The target is a putative thioesterase from Sphingomonadales.

Target sequence: MAKPESWRLSPAAYRFVTSIDTRFQDIDTMGHINNVAISGIFETARIRFHHHLGRHPQEQGVRWLVANVNLNFVEEAHFPYPFEVHCAIGHIGRTSWTISSAGFQKGVCVATADTTVVTHGSEGRRAIDETLRAAMERNFIIRPD

Starting binder sequence: MSERELKYYINAIIYVDYLIDRGYDKEEIKEKLKKQMNGLSSNAVEAIIKVAKNGDFEGLEEVPPEYIEILKRELKEYEKLNQ

A model of the two together, with the target as the first chain:
């Protein structure tokens, strides 16, 4: 069974945190926040984390595209408690990076996510600019020794 | 009364209790509750607030009497599990 490693379930691993409200409309038939809603909460957190790293490139033809999202549901989530979503950079490639995230309710980790983003220009994959790379390095995940 | 309807009331009471803890006044609570749970009558909204504030279940006229004890038990268990 593919559970996240225990250090990933600690706020201490991450560099950024944001609070995102849950909604009653997102409760599933079992009485818990449904997985689609949780995915959207992580998407909101990811957008806020990118803003924290710096502005999106304004160069014509350059886009940031989500290539993969891997979600692990650790505990059930409940309305009306907000998600505290922690984010950090888990990997930096030449044209891609991974955002590692953990979502908490009332101090308990309920889910983790690992999202790969690629930067793409008019002629294909585009290298991460130097300023953005430096911001990513300052926000790198803290692994246990 | 269905299990879904019972859970609807449970979540409304929990939400109001959460809002009271956050310091919202009664009118703010009414607005937020109706926004989140727009199927509640005005009488139900008032009754739910009384439950959360005072533990007063007498105004829950839309909940059959036999379900009031179930509601009390479920709320008590919810509080224990979320402590």
């Amino acid at each position: 069974m593919a559970k996240p490693e225990s250090w990933r379930l600690s706020p201490a691993a991450y560099r950024f945190v944001t609070s995102i409200d849950t909604r009653f409309q997102d409760i599933d038939t079992m009485g818990h926040i449904n997985n689609v809603a949780i995915s959207g909460i992580f998407e909101t957190a990811r957008i806020r984390f990118h803003h924290h790293l710096g502005r999106h490139p304004q160069e014509q033809g350059v886009r940031w595209l989500v290539a993969n999202v891997n979600l692990n549901f650790v505990e059930e989530a409940h309305f009306p408690y907000p998600f505290e979503v922690h984010c950090a950079i888990g990997h930096i490639g030449r044209t891609s990076w991974t955002i590692s995230s953990a979502g908490f309710q009332k101090g308990v980790c309920v889910a983790t996510a690992d999202t790969t983003v690629v930067t793409h220009g008019s002629e294909g994959r585009r290298a991460i600019d130097e300023t953005l790379r430096a911001a990513m390095e300052r926000n790198f995940i803290i692994r246990p020794d | 009364m269905s299990e879904r309807e019972l859970k609807y009331y449970i979540n409304a009471i929990i939400y109001v209790d959460y809002l009271i803890d956050r310091g919202y006044d009664k009118e703010e609570i009414k607005e937020k509750l109706k926004k989140q749970m727009n199927g509640l009558s005005s009488n139900a909204v008032e009754a739910i607030i009384k439950v959360a504030k005072n533990g007063d279940f007498e105004g829950l006229e839309e909940v059959p009497p036999e379900y009031i004890e179930i509601l009390k038990r479920e709320l008590k268990e919810y509080e224990k599990l979320n402590q």

Nothing here was measured: all structures and all effects on binding are computed predictions.

## Round 1: Y8F and Q36L

Y8F in the binder's first helix and Q36L in its second were together predicted to impair binding. Both mutations removed polar groups. Neither the starting design nor the variant had a reliable placement on the target, so no contact could explain the difference. The starting design remained the template.

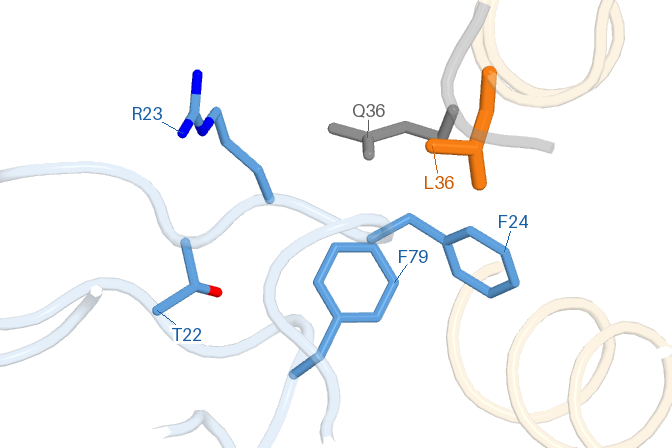
Binder mutation Q36L near target T22, R23, F24 and F79, with the old side chain gray, the new one orange and target residues blue. The close-ups each come from a single predicted structure, whose polar contacts are dashed; the text follows the consensus of the predictions, so the two can differ.

## Round 2: Q36R and M37S

With Q36R and, in the adjoining loop, M37S, predicted affinity was lower. The pair added a positive charge and replaced a hydrophobic side chain with a small polar one. The binding mode remained uncertain, and neither mutation was kept.

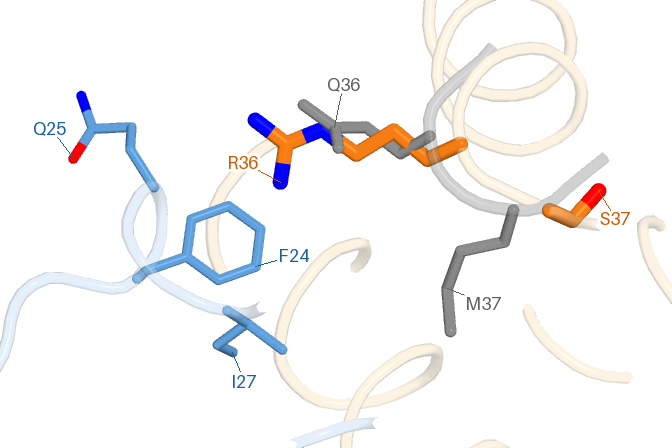
Q36R and M37S near target F24, Q25 and I27, with the old binder superimposed on the new pose.

## Round 3: M37E

M37E alone ranked lower than the template. Trading methionine for a charged side chain may have cost useful hydrophobic surface, although there was no dependable pose to check this against. Methionine stayed.

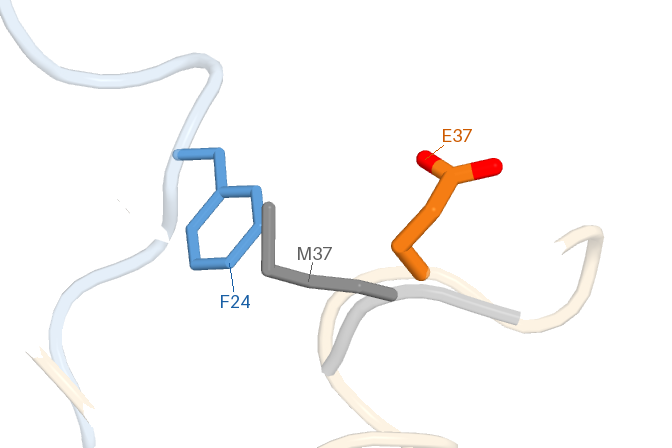
M37E near target F24, with the old binder overlaid on the new pose.

## Round 4: Y18W

Y18W, in the first helix, was predicted to be deleterious. The larger ring did not give the binder a well-defined site, leaving the cause unclear. The template was unchanged.

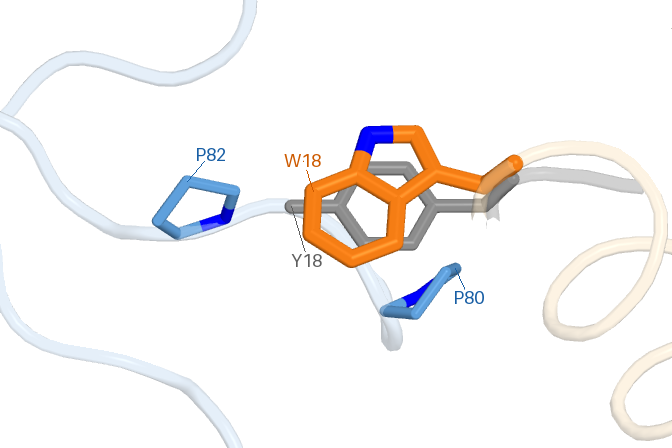
Y18W with target P80 and P82.

## Round 5: Y8M and N82H

Y8M and N82H together were predicted to improve binding, and a credible pose emerged. Binder M8, in the first helix, packed against target F24. Binder H82, in the fourth, lay against target H78 and made a backbone hydrogen bond to target K106. Flexible methionine may have fitted beside the phenyl ring more easily than tyrosine, while histidine offered a flat packing surface, but their contributions were not separated. This variant became the template.

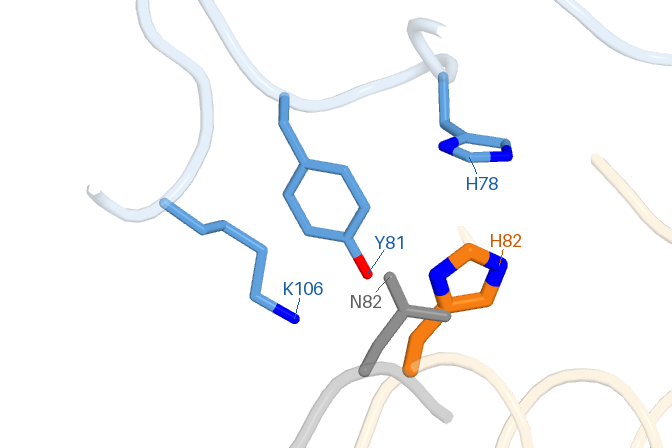
N82H with target H78, Y81 and K106.

## Round 6: K7L

Predicted affinity increased with K7L, in the first helix. The lysine had rested on target I27 and hydrogen-bonded to the backbone of target D28; leucine instead packed against T29 and G31 in the same loop. Binder R4 gained contact with target F24, while binder I14 and Y18 lost contact with target P80 and P82, respectively. A shorter, uncharged side chain may have let this end of the helix settle more favorably, despite the lost hydrogen bond. L7 was carried forward.

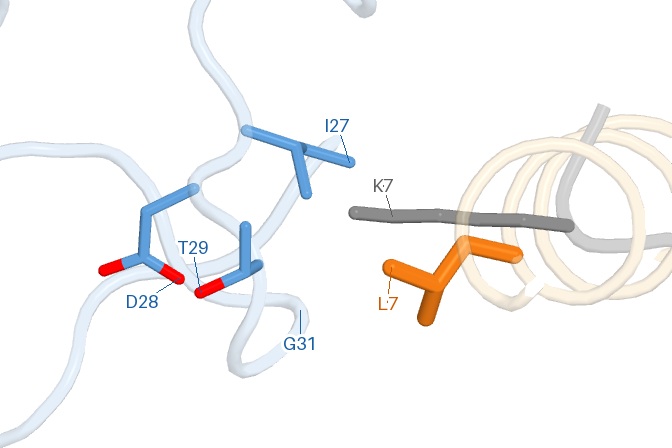
K7L beside target I27, D28, T29 and G31.

## Round 7: N11F, Q36E and Y78F

The combination of N11F, Q36E and Y78F ranked higher. Binder N11, in the first helix, had sat against target F24, I27 and F79, a hydrophobic patch that plausibly suited phenylalanine better. F11 kept those partners and also reached target G31. Binder E36 retained glutamine's hydrogen bond to the target F24 backbone and its contact with F79, and added packing on F24.

In the fourth helix, binder F78 gave up tyrosine's hydrogen bond to target Y81 and packed against target H78 and Y81. Binder I14 also regained target P80, and binder H82 picked up target Y81. All three mutations entered the template, with no way to apportion the gain.

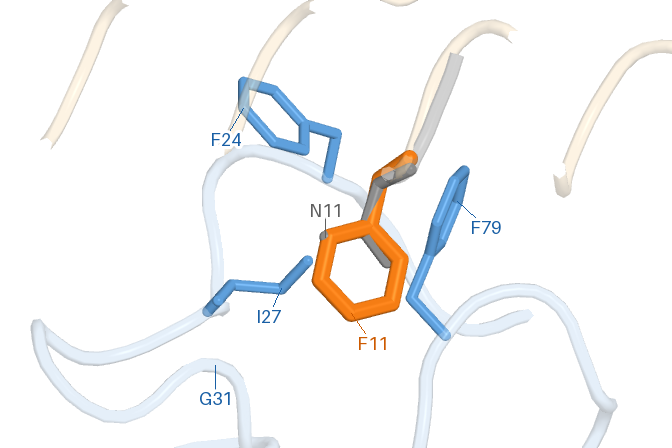
N11F among target F24, I27, G31 and F79.

## Round 8: R4Q and F11N

R4Q combined with the reversion F11N made predicted affinity far lower, and the binder lost its defined pose. Binder R4, early in the first helix, had packed on target F24 and hydrogen-bonded to the backbone of F24 and I27, which shorter glutamine might not reach. F11N removed the ring from the hydrophobic patch. Earlier templates had docked with N11, however, so the reversion could not simply be assigned the whole loss. Both were discarded.

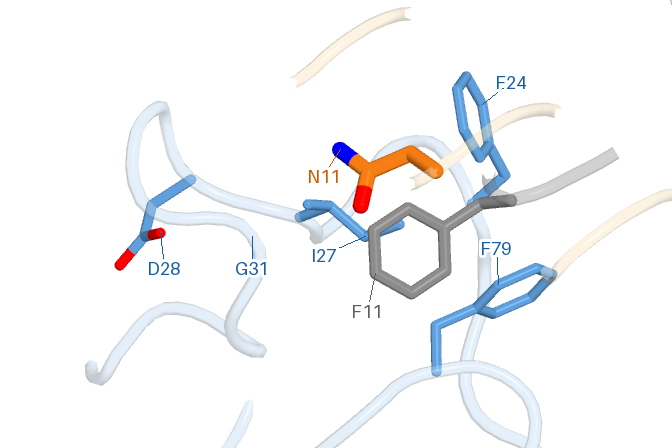
F11N with target F24, I27, D28, G31 and F79.

## Round 9: L7F, M8L and Y18R

L7F, M8L and Y18R, all in the first helix, were together predicted to be strongly deleterious. In the template, binder L7 only grazed target F24, D28, T29 and G31, binder M8 lay on target F24, and binder Y18 covered target P80 and Y81. The variant had no trustworthy pose. Extra bulk at 7, branching at 8 or a charge replacing the ring at 18 could each have contributed. The template stood.

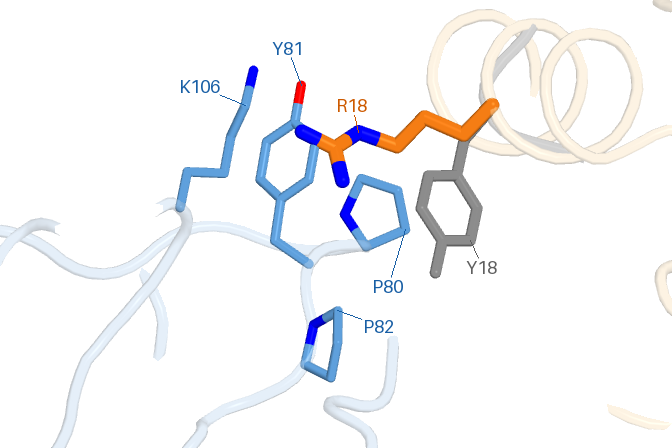
Y18R near target P80, Y81, P82 and K106, with the variant superimposed on the earlier design's pose.

## Round 10: I14Y

I14Y alone was predicted to impair binding severely. Isoleucine had packed from the first helix onto target P80, whereas with tyrosine the complex could not be modelled with confidence. The likely inference was that this spot suited a compact aliphatic group and could not accommodate a long ring with a polar tip. I14 was retained.

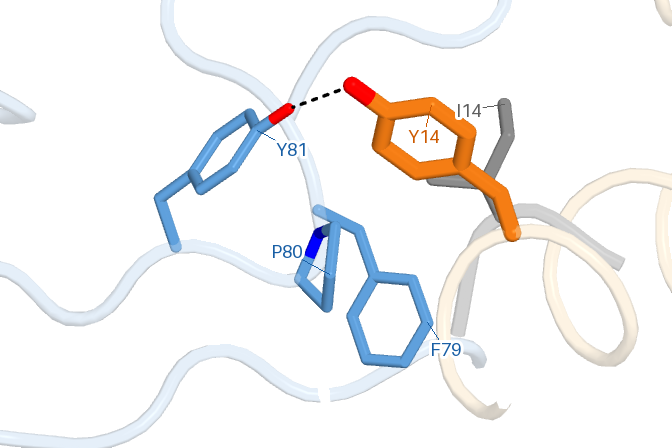
I14Y beside target F79, P80 and Y81.

## Round 11: L7F and E36A

With L7F and E36A, predicted affinity decreased sharply and the pose became uncertain. Alanine removed most of a side chain that had lain against target F24 and F79, where binder E36 also hydrogen-bonded to the F24 backbone. Phenylalanine at binder position 7 may have crowded the target loop that leucine had only brushed, but it was never tried alone. Neither mutation was adopted.

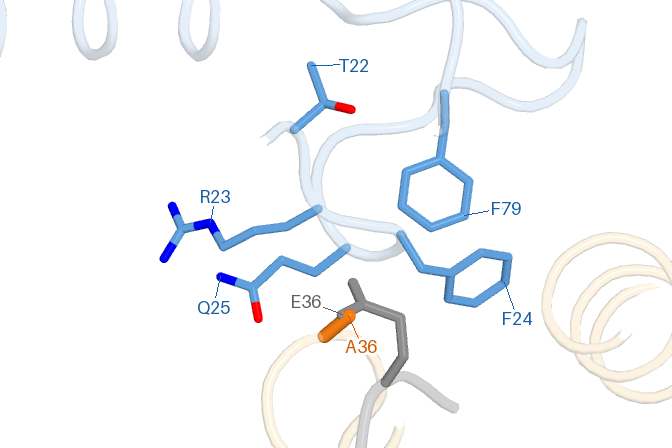
E36A with target T22, R23, F24, Q25 and F79.

## Round 12: R4H, E36F and M37W

The variant carrying R4H, E36F and M37W ranked far lower. Binder R4 and E36 had both hydrogen-bonded to the target backbone at F24, and binder M37 had nestled against target F24 and F79. With rings at all three positions, no convincing pose remained. Lost hydrogen bonds and crowding around target F24 were both plausible causes. The template was kept.

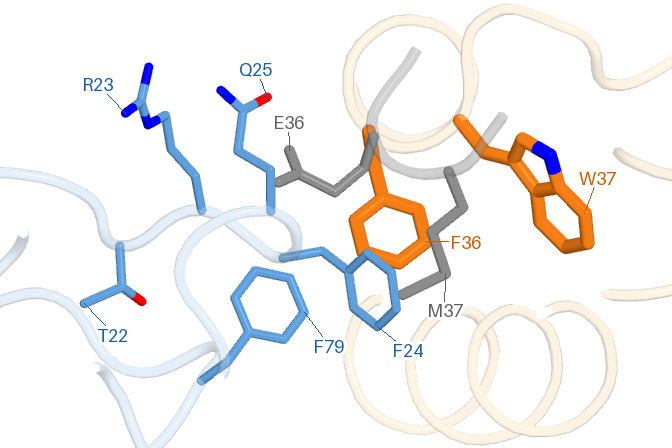
E36F and M37W near target T22, R23, F24, Q25 and F79.

## Round 13: D21E and K35E

D21E in the first helix and K35E in the second were jointly predicted to be beneficial. Binder position 21 made no lasting contact before or after, and position 35 went from none to a faint touch on target R23. The clearer change was next door, where binder E36 gained packing and a salt bridge with R23. Binder F78 also shifted from target H78 and Y81 to G31.

Reversing the charge at 35 may have made this region more welcoming to the arginine, though a contribution from D21E could not be excluded. Both mutations joined the template.

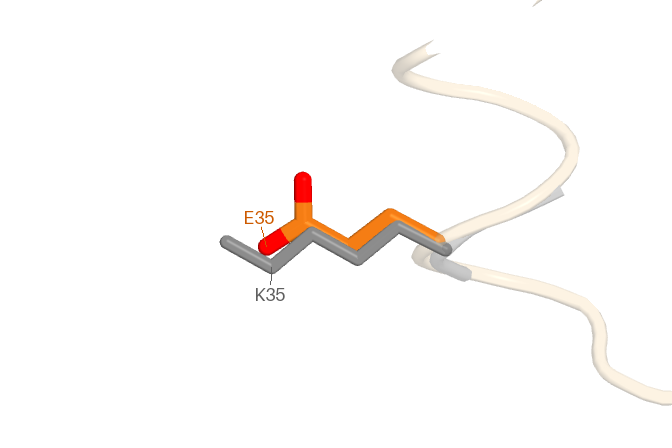
K35E, with no target residue near enough to be drawn.

## Round 14: E36L

For E36L alone, predicted affinity was much lower, and the binder no longer docked reliably. Glutamate had packed against target R23, F24 and F79, formed the salt bridge with R23 and hydrogen-bonded to the F24 backbone. Leucine offered packing but no polar group. Since glutamine had also supported a pose, the hydrogen bond seemed to be the shared requirement, with charge a possible bonus. E36 stayed.

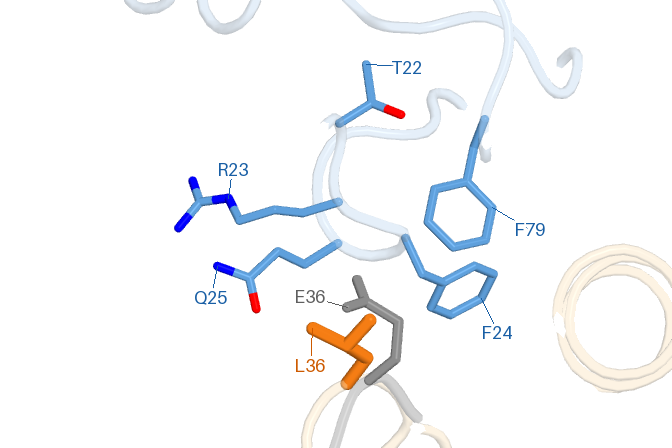
E36L with target T22, R23, F24, Q25 and F79.

## Round 15: M8Q and Y18F

M8Q with Y18F was predicted to be roughly neutral. Binder Q8 packed on target F24 as methionine had, and binder F18 kept target P80 and Y81 while adding P82. Elsewhere, binder L7 gained target I27, binder F78 returned from target G31 to H78 and Y81, and binder H82 lost a hydrogen bond to target Y81.

Unless opposing effects cancelled, an unbranched side chain seemed sufficient at 8 and the hydroxyl dispensable at 18. The template was not replaced.

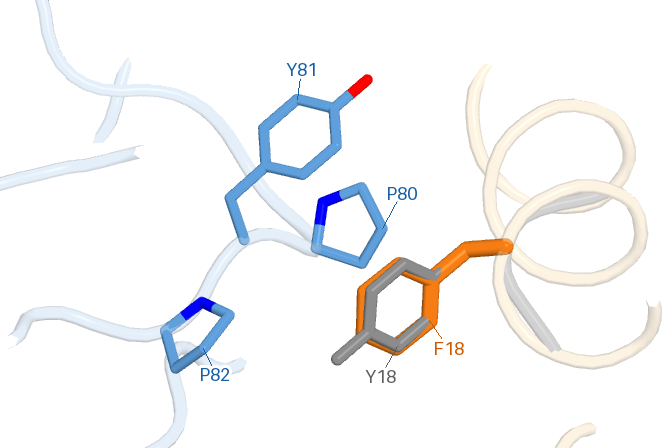
Y18F against target P80, Y81 and P82.

## Round 16: L7M, F11S and Y18P

Together, L7M, F11S and Y18P caused a large decrease in predicted affinity, with no reliable pose. Binder L7 had contacted target T29, binder F11 had covered target F24, I27, G31 and F79, and binder Y18 had rested on target P80 and Y81. Serine removed much of the central packing surface, and proline both removed a ring and risked distorting the first helix. These seemed likelier causes than the milder L7M, though none was isolated. All three were dropped.

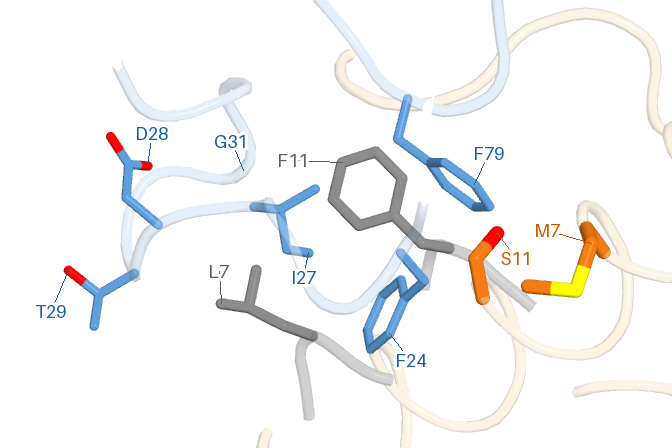
F11S and L7M with target F24, I27, D28, T29, G31 and F79.

## What the predictions favored

The best design came from round 13 and carried K7L, Y8M, N11F, D21E, K35E, Q36E, Y78F and N82H. It ranked far higher than the start and had a confidently predicted interface.

Its sequence: MSERELLMYIFAIIYVDYLIERGYDKEEIKEKLKEEMNGLSSNAVEAIIKVAKNGDFEGLEEVPPEYIEILKRELKEFEKLHQ

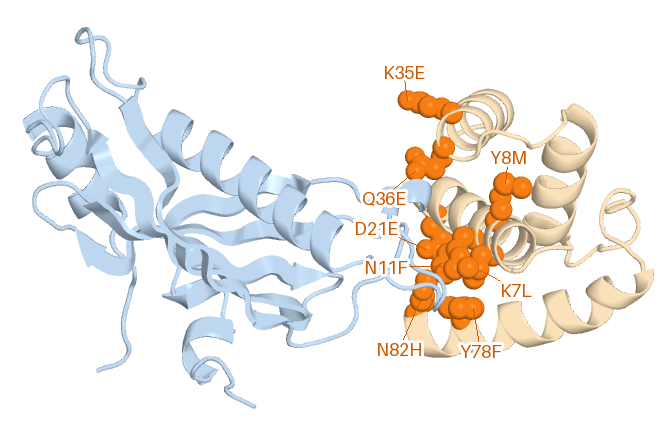
The whole final complex, with the target pale blue, the binder pale orange and side chains that differ from the start as orange spheres.

The predictions favored hydrophobic cover over target F24, I27, F79 and P80. On the binder, that meant an aromatic ring at 11, a compact aliphatic residue at 14, methionine at 37 and a flexible chain, methionine or perhaps glutamine, at 8. Leucine was preferred to lysine at 7. Tyrosine or phenylalanine suited 18, over target P80 and Y81. Binder Y15, never varied, also packed on target F79 and P80.

Polar anchors bordered this patch. Glutamate at binder position 36 had the clearest support, engaging target R23 and the F24 backbone, and an acidic neighbor at 35 may have helped. Binder R4 bonded to the backbone of target F24 and I27. Binder H82 hydrogen-bonded with target H78, Y81 and K106, while the partners of binder F78 varied between designs.

Single mutations argued against tyrosine at 14 and leucine at 36 and, less securely because no pose was established, tryptophan at 18 and glutamate at 37. Replacing R4, shrinking F11, adding rings at 7, 36 or 37, and putting arginine or proline at 18 were disfavored only in combinations, so those cautions remained tentative.